# Mutating a minibinder against ClpS

The target is the ATP-dependent Clp protease adaptor ClpS from an Acidobacteriota bacterium.

Target sequence: MSSAVVLPELGEEVFEGEEFRDEKEKLYYVILLNDEDHTYDYVIEMLVDLFGFDEGKAYDHTVEVDKKGHSRLVTLPLAQAERKRDQIHAYGADWRLERSQGAMAALVEPVE

Starting binder sequence: QSLRELLRRLRRLRRLMRRLMREFRASGGRDREVDEIEYRAFREFFAVRREYLEARRRARRRQ

Co-folded model of the target and the binder:
């Protein structure tokens, strides 16, 4: 029985650094912020598309954003974290809601 | 391009993006070639997705 080599580890998992990539492999959270202008379906679809989560994990993050106001999606080096933030910002408005005028917001914050 | 064709392209791009993200993680975030290919795949995905959403909007207006 194959184990799913799913990207299940995008959440809290930290990259294994090699010393030759050098000085600080400083890591950053990508944090999704809540708003009232996007449906659950939108958020689930976005998280599946941009982070490769399965639907269950995407749903769990969506619930967390809804209930707690934010959710830590992944931990990445700075350049990659910023690219994910930019991708979230580029995902656009929720076509299901006329009041939706743009994408959701995300933050990049250092781990420690 | 029809909605069906755009959906098929999006599905292919999603599979590619997932594979590249997994491969990048497996390299410990160090494979610059995989990272660059992933970046391009996401750019193509956004372009195709934009086209799909436009076409979907046009189809709904005809109903």
């Amino acid at each position: 029985m194959s184990s799913a080599v799913v990207l299940p580890e995008l959440g809290e998992e930290v990259f294994e650094g090699e010393e030759f990539r050098d000085e600080k492999e400083k890591l950053y959270y990508v944090i999704l912020l809540n708003d009232e202008d996007h449906t659950y379906d939108y958020v689930i679809e976005m998280l599946v598309d941009l982070f490769g989560f399965d639907e269950g994990k995407a749903y769990d993050h969506t619930v967390e954003v809804d209930k707690k106001g934010h959710s830590r999606l992944v931990t990445l080096p700075l350049a990659q974290a910023e690219r994910k933030r930019d991708q979230i910002h580029a995902y656009g408005a929720d076509w299901r809601l006329e009041r939706s005028q743009g994408a959701m917001a995300a933050l990049v914050e250092p781990v420690e | 391009q029809s909605l069906r064709e755009l959906l098929r392209r999006l599905r292919r791009l999603r599979r590619l993006m997932r594979r590249l993200m997994r491969e990048f993680r497996a390299s410990g975030g160090r494979d610059r070639e995989v990272d660059e290919i992933e970046y391009r795949a996401f750019r193509e995905f956004f372009a195709v997705r934009r086209e799909y959403l436009e076409a979907r909007r046009r189809a709904r207006r005809r109903q």

All structures and changes in binding described here were predicted by computation, and none was measured.

## Round 1: F42Y

With F42Y, in the binder's second helix, computed binding went down sharply. The phenylalanine had rested against target L50 and Q87. Tyrosine kept those contacts and added hydrogen bonds to target K84 and the backbone of D49 and L50, but the binder shifted, and its M21 traded target L50 for K84. Accommodating the hydroxyl may have cost more than the new bonds returned. The starting design remained the current lead.

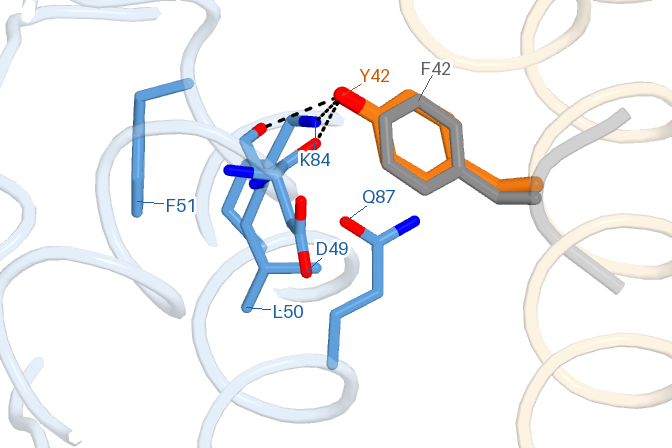
F42Y near target D49, L50, F51, K84 and Q87, with the old side chain in gray, the new one in orange and target residues in blue. In every panel, a dashed line is a polar contact in that particular model; the text counts only contacts that most of the models share.

## Round 2: G28F

G28F, in the loop between the binder's helices, was expected to enhance affinity and became the current lead. Neither residue made a lasting contact with the target, so the contacts did not explain the gain. Replacing a flexible glycine might have restrained the loop.

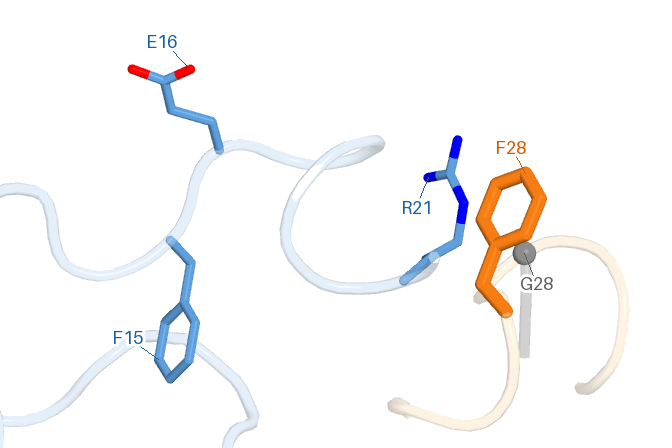
G28F with target F15, E16 and R21.

## Round 3: D35F

The modelled interface deteriorated severely with D35F, which was dropped. The aspartate, in the binder's second helix, had formed a salt bridge with target R83. With phenylalanine there, the binder could not be placed reliably. An uncharged ring cannot balance arginine's positive charge, so the lost pairing was a likely cause, although the added bulk may also have mattered.

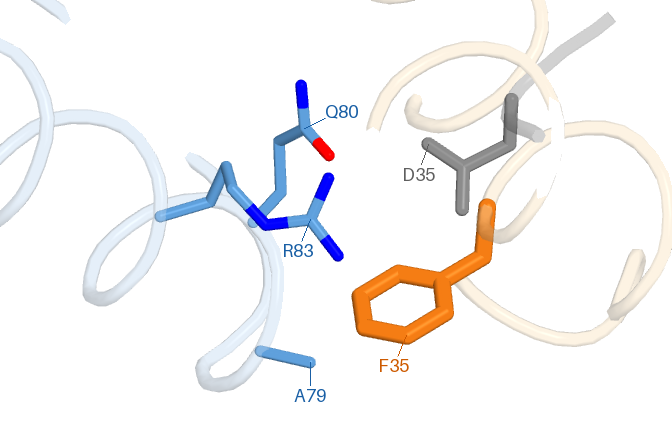
D35F beside target A79, Q80 and R83.

## Round 4: F46I

F46I lowered computed binding by a wide margin and was rejected. From the binder's second helix, the ring had spanned target L50, Q87, A90 and Y91, whereas isoleucine reached only Y91. The binder moved, gaining hydrogen bonds to target Q87 and Y91 while its M21 left target L50 and F51. Isoleucine is hydrophobic too, but was probably too short and differently shaped to cover this surface.

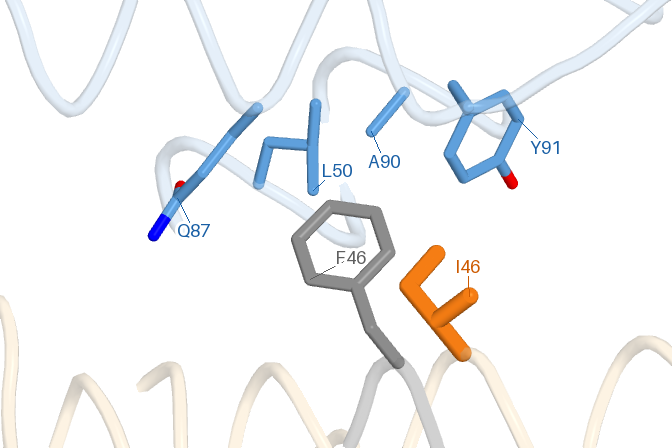
F46I among target L50, Q87, A90 and Y91.

## Round 5: R14E

R14E, in the binder's first helix, was expected to reduce affinity greatly, and the current lead stood. Arginine had lain against target D49 and formed a salt bridge with it. The glutamate variant had no dependable binding position. Reversing the charge presumably turned an attraction into a repulsion.

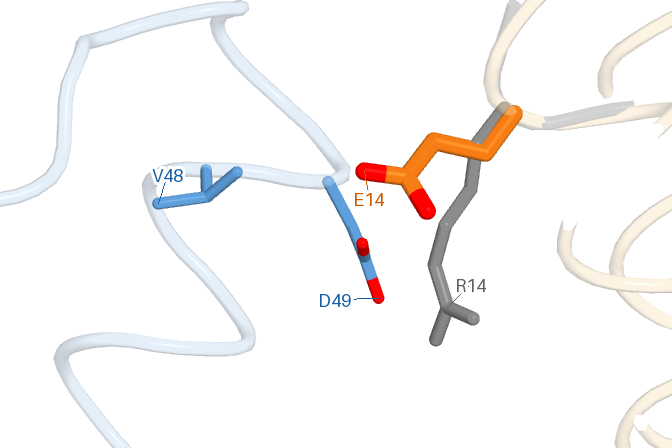
R14E laid onto the earlier design's pose, with target V48 and D49.

## Round 6: R56A

Computed binding stayed about level with R56A, which was not adopted. The arginine, late in the binder's second helix, had leaned on target W95, and alanine gave up that contact. Arginine can interact favorably with an aromatic ring, but this peripheral pairing apparently contributed little.

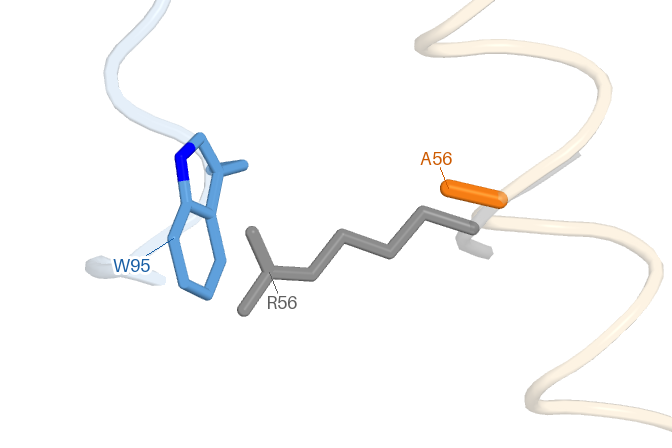
R56A near target W95.

## Round 7: R25F

The modelled interface improved with R25F, which joined G28F in the current lead. Near the end of the binder's first helix, arginine had only grazed target F51. Phenylalanine settled against target F51, V74 and L76, a hydrophobic patch better suited to a ring than to a charge. Covering it plausibly produced the gain.

Other contacts adjusted too. Binder F24 reached target L76, while target R83 gained a salt bridge with binder E38 and a hydrogen bond with the backbone of binder D35. Binder M21 lost touch with target L50.

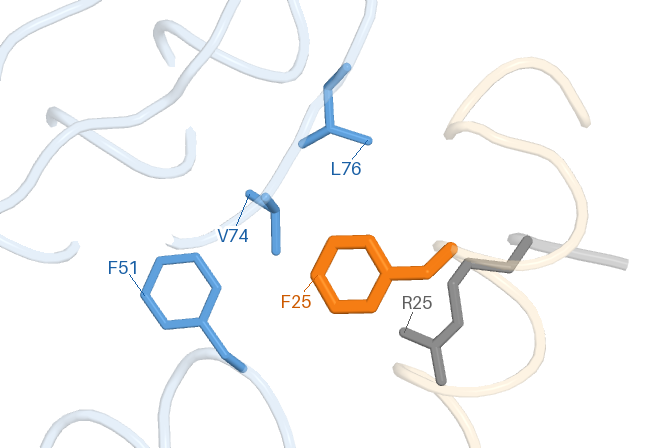
R25F with target F51, V74 and L76.

## Round 8: R18M

Computed binding went down with R18M, so arginine was retained. In the binder's first helix, it had only skimmed target V48 and G52. Methionine made firmer contact with G52, and binder R30 gained a salt bridge to target E25. These additions did not account for the decline, though arginine's charge may have suited the generally acidic target better.

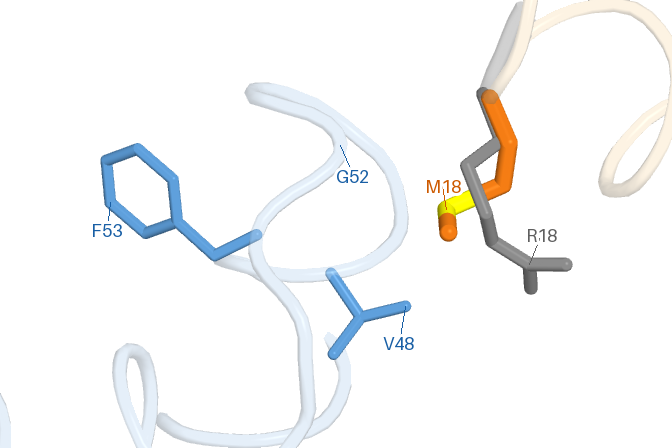
R18M beside target V48, G52 and F53.

## Round 9: R60W

R60W left expected affinity essentially unchanged and was not carried forward. Near the binder's C-terminus, arginine had just brushed target W95, and tryptophan made no persistent contact. A large aromatic group apparently offered little when it had no surface to cover.

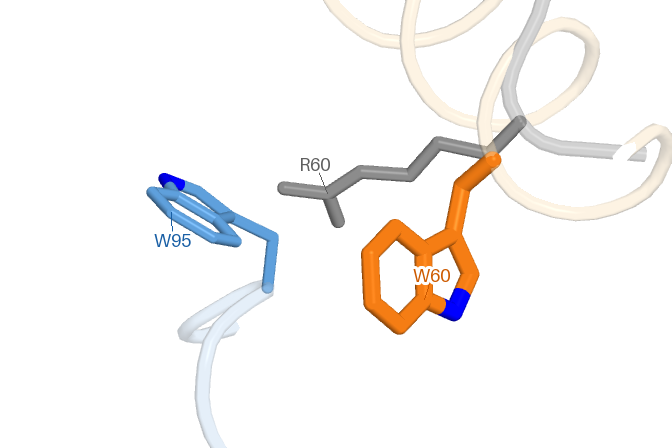
R60W near target W95.

## Round 10: F42L

With F42L, the modelled interface deteriorated markedly, and the mutation was discarded. Where the binder's ring had sat firmly against target L50 and Q87, leucine made only glancing contact with these and with D49 and K84. Binder M21 regained target L50, but binder D35 and E38 lost hydrogen bonds, and binder F45 parted from target Y91. Together with round 1, this suggested that the site depended on a close fit as well as on hydrophobicity.

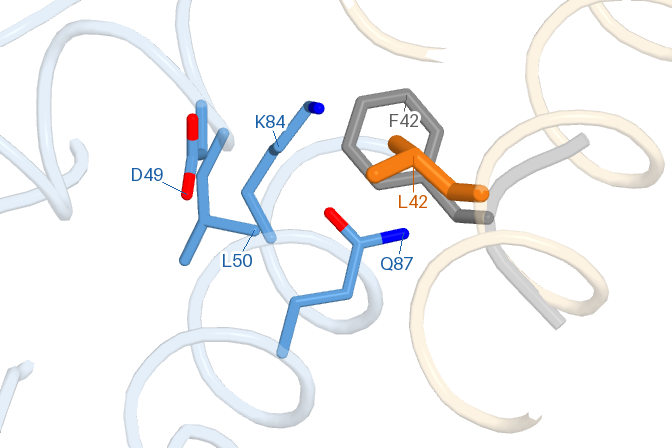
F42L among target D49, L50, K84 and Q87.

## Round 11: M21Q

M21Q was expected to reduce affinity and was set aside. Methionine, in the binder's first helix, had contacted target F51 and G52. Glutamine kept F51 and hydrogen-bonded to the target backbone at D49, L50 and G52, while binder E38 lost its hydrogen bond to target Q87. Burying an amide means stripping water from it, and the new bonds may not have repaid that cost.

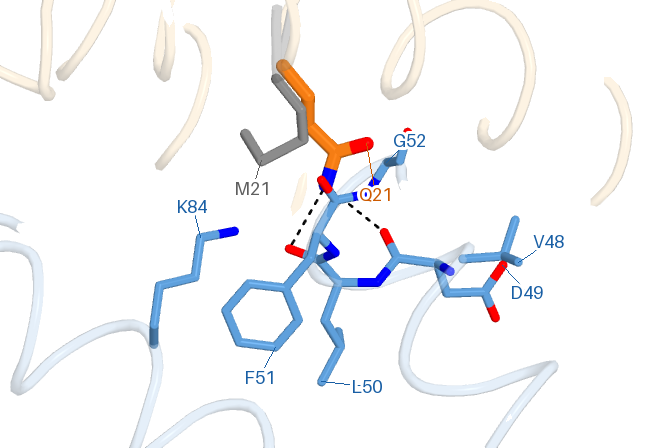
M21Q with target D49, L50, F51 and G52.

## Round 12: Q1M

The modelled interface was much the same after Q1M, and the current lead was kept. Neither residue at the binder's N-terminus engaged the target. A salt bridge appeared elsewhere, between binder R30 and target E25, without evident benefit.

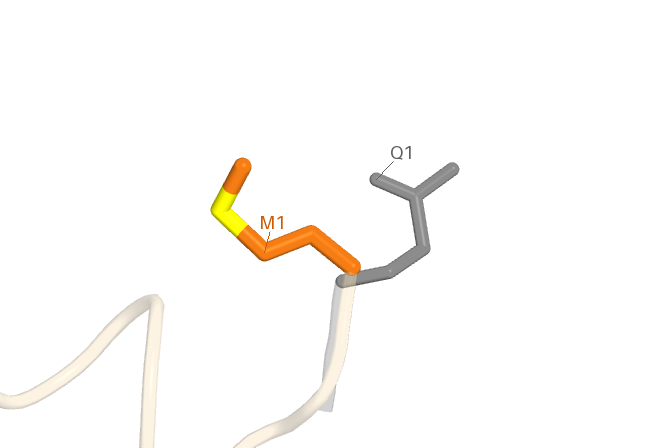
Q1M, with no target residue close enough to be drawn.

## Round 13: F42Q

Computed binding fell with F42Q, and phenylalanine stayed. Glutamine preserved the contacts with target L50 and Q87 and added a hydrogen bond to the backbone of target D49. However, binder E38 lost its hydrogen bond to target Q87, and binder F45 lost contact with target Y91. The decline was smaller than with tyrosine or leucine, so polarity alone could not explain this position. Phenylalanine's particular size and flat shape seemed to fit best.

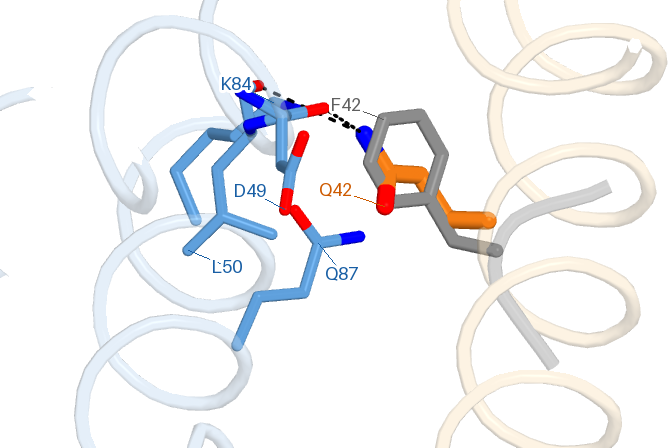
F42Q among target D49, L50, K84 and Q87.

## Round 14: R14Y

A large reduction in affinity was expected from R14Y, which was rejected. In the current lead, the binder's arginine formed salt bridges with both target E45 and D49. With tyrosine, the binder's position became uncertain. Because a neutral residue did this just as glutamate had, the positive charge itself appeared to matter, beyond merely avoiding repulsion.

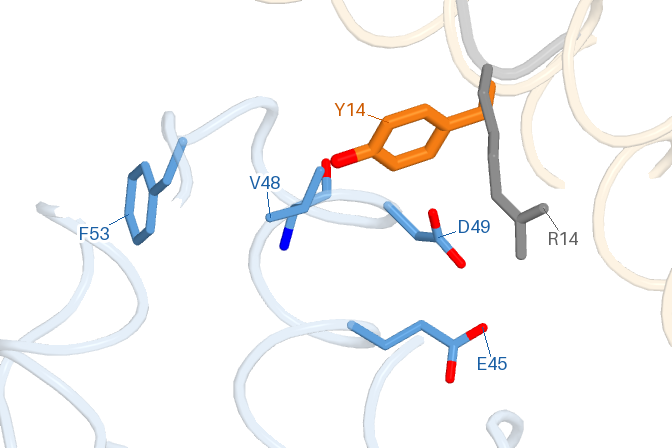
R14Y laid onto the earlier design's pose, with target E45, V48, D49 and F53.

## Round 15: F46Q

F46Q sent computed binding steeply down and was not kept. The ring's broad contact with target L50, Q87, A90 and Y91 gave way to a hydrogen bond with the backbone of A90. New contacts from the binder's loop to target L27 and Q80 did not compensate. As with isoleucine, the likely problem was the loss of a wide aromatic surface.

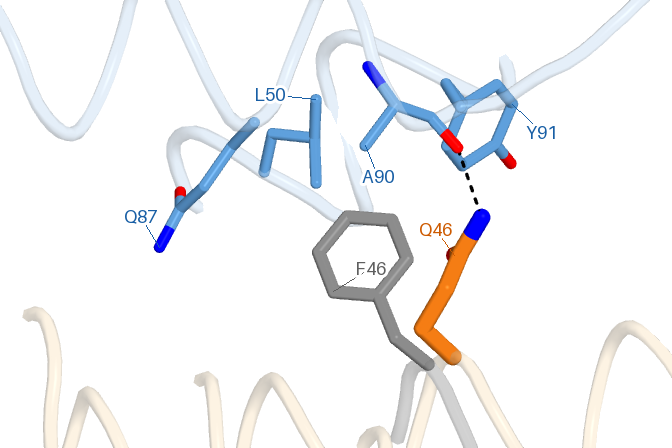
F46Q among target L50, Q87, A90 and Y91.

## Round 16: R49S

The modelled interface deteriorated greatly with R49S, leaving the current lead in place. From the binder's second helix, arginine had lain along target Y91 and hydrogen-bonded to its backbone. The serine variant yielded no trustworthy arrangement of the complex. Serine can form hydrogen bonds, but it probably lacked the reach for either interaction.

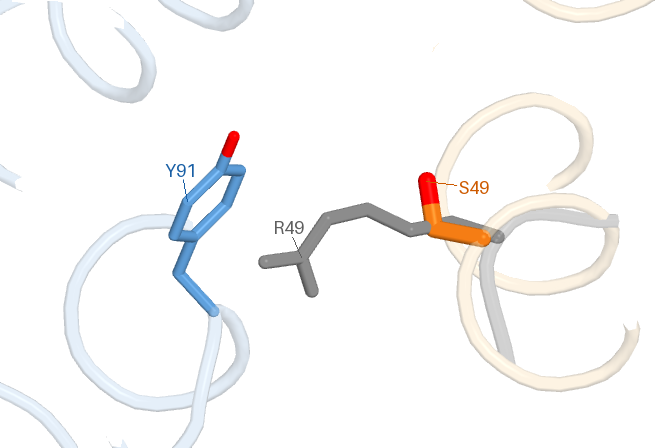
R49S laid onto the earlier design's pose, with target Y91.

## The final design

The best design overall was G28F/R25F. Its computed binding was far above that of the starting binder, and its interface was predicted with confidence.

Final binder sequence: QSLRELLRRLRRLRRLMRRLMREFFASFGRDREVDEIEYRAFREFFAVRREYLEARRRARRRQ

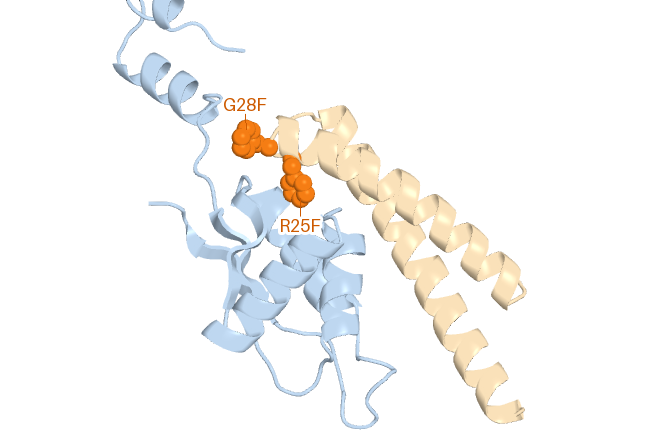
The whole final complex, with the target in pale blue, the binder in pale orange and side chains that differ from the start as orange spheres.

## What ClpS wants from a binder

The predictions favored phenylalanine at binder positions 42 and 46, covering target L50 and Q87 and extending to A90 and Y91. They also favored phenylalanine at binder position 25, against target F51, V74 and L76, with methionine nearby at 21. Phenylalanine at binder position 28 helped for reasons the contacts left open.

Around these hydrophobic contacts, the models preferred complementary charges and long reach: binder R14 facing target E45 and D49, binder D35 facing target R83, and binder R49 extending to target Y91. Arginine was also preferred to methionine at binder position 18. Binder F24, E38, Y39 and F45 contacted the target but were never mutated, so their importance was untested.

The predictions argued against removing those charges, shrinking the central rings, or swapping hydrophobic side chains for polar ones, even when new hydrogen bonds formed. The mutations tried at binder positions 1, 56 and 60 made little difference to computed binding.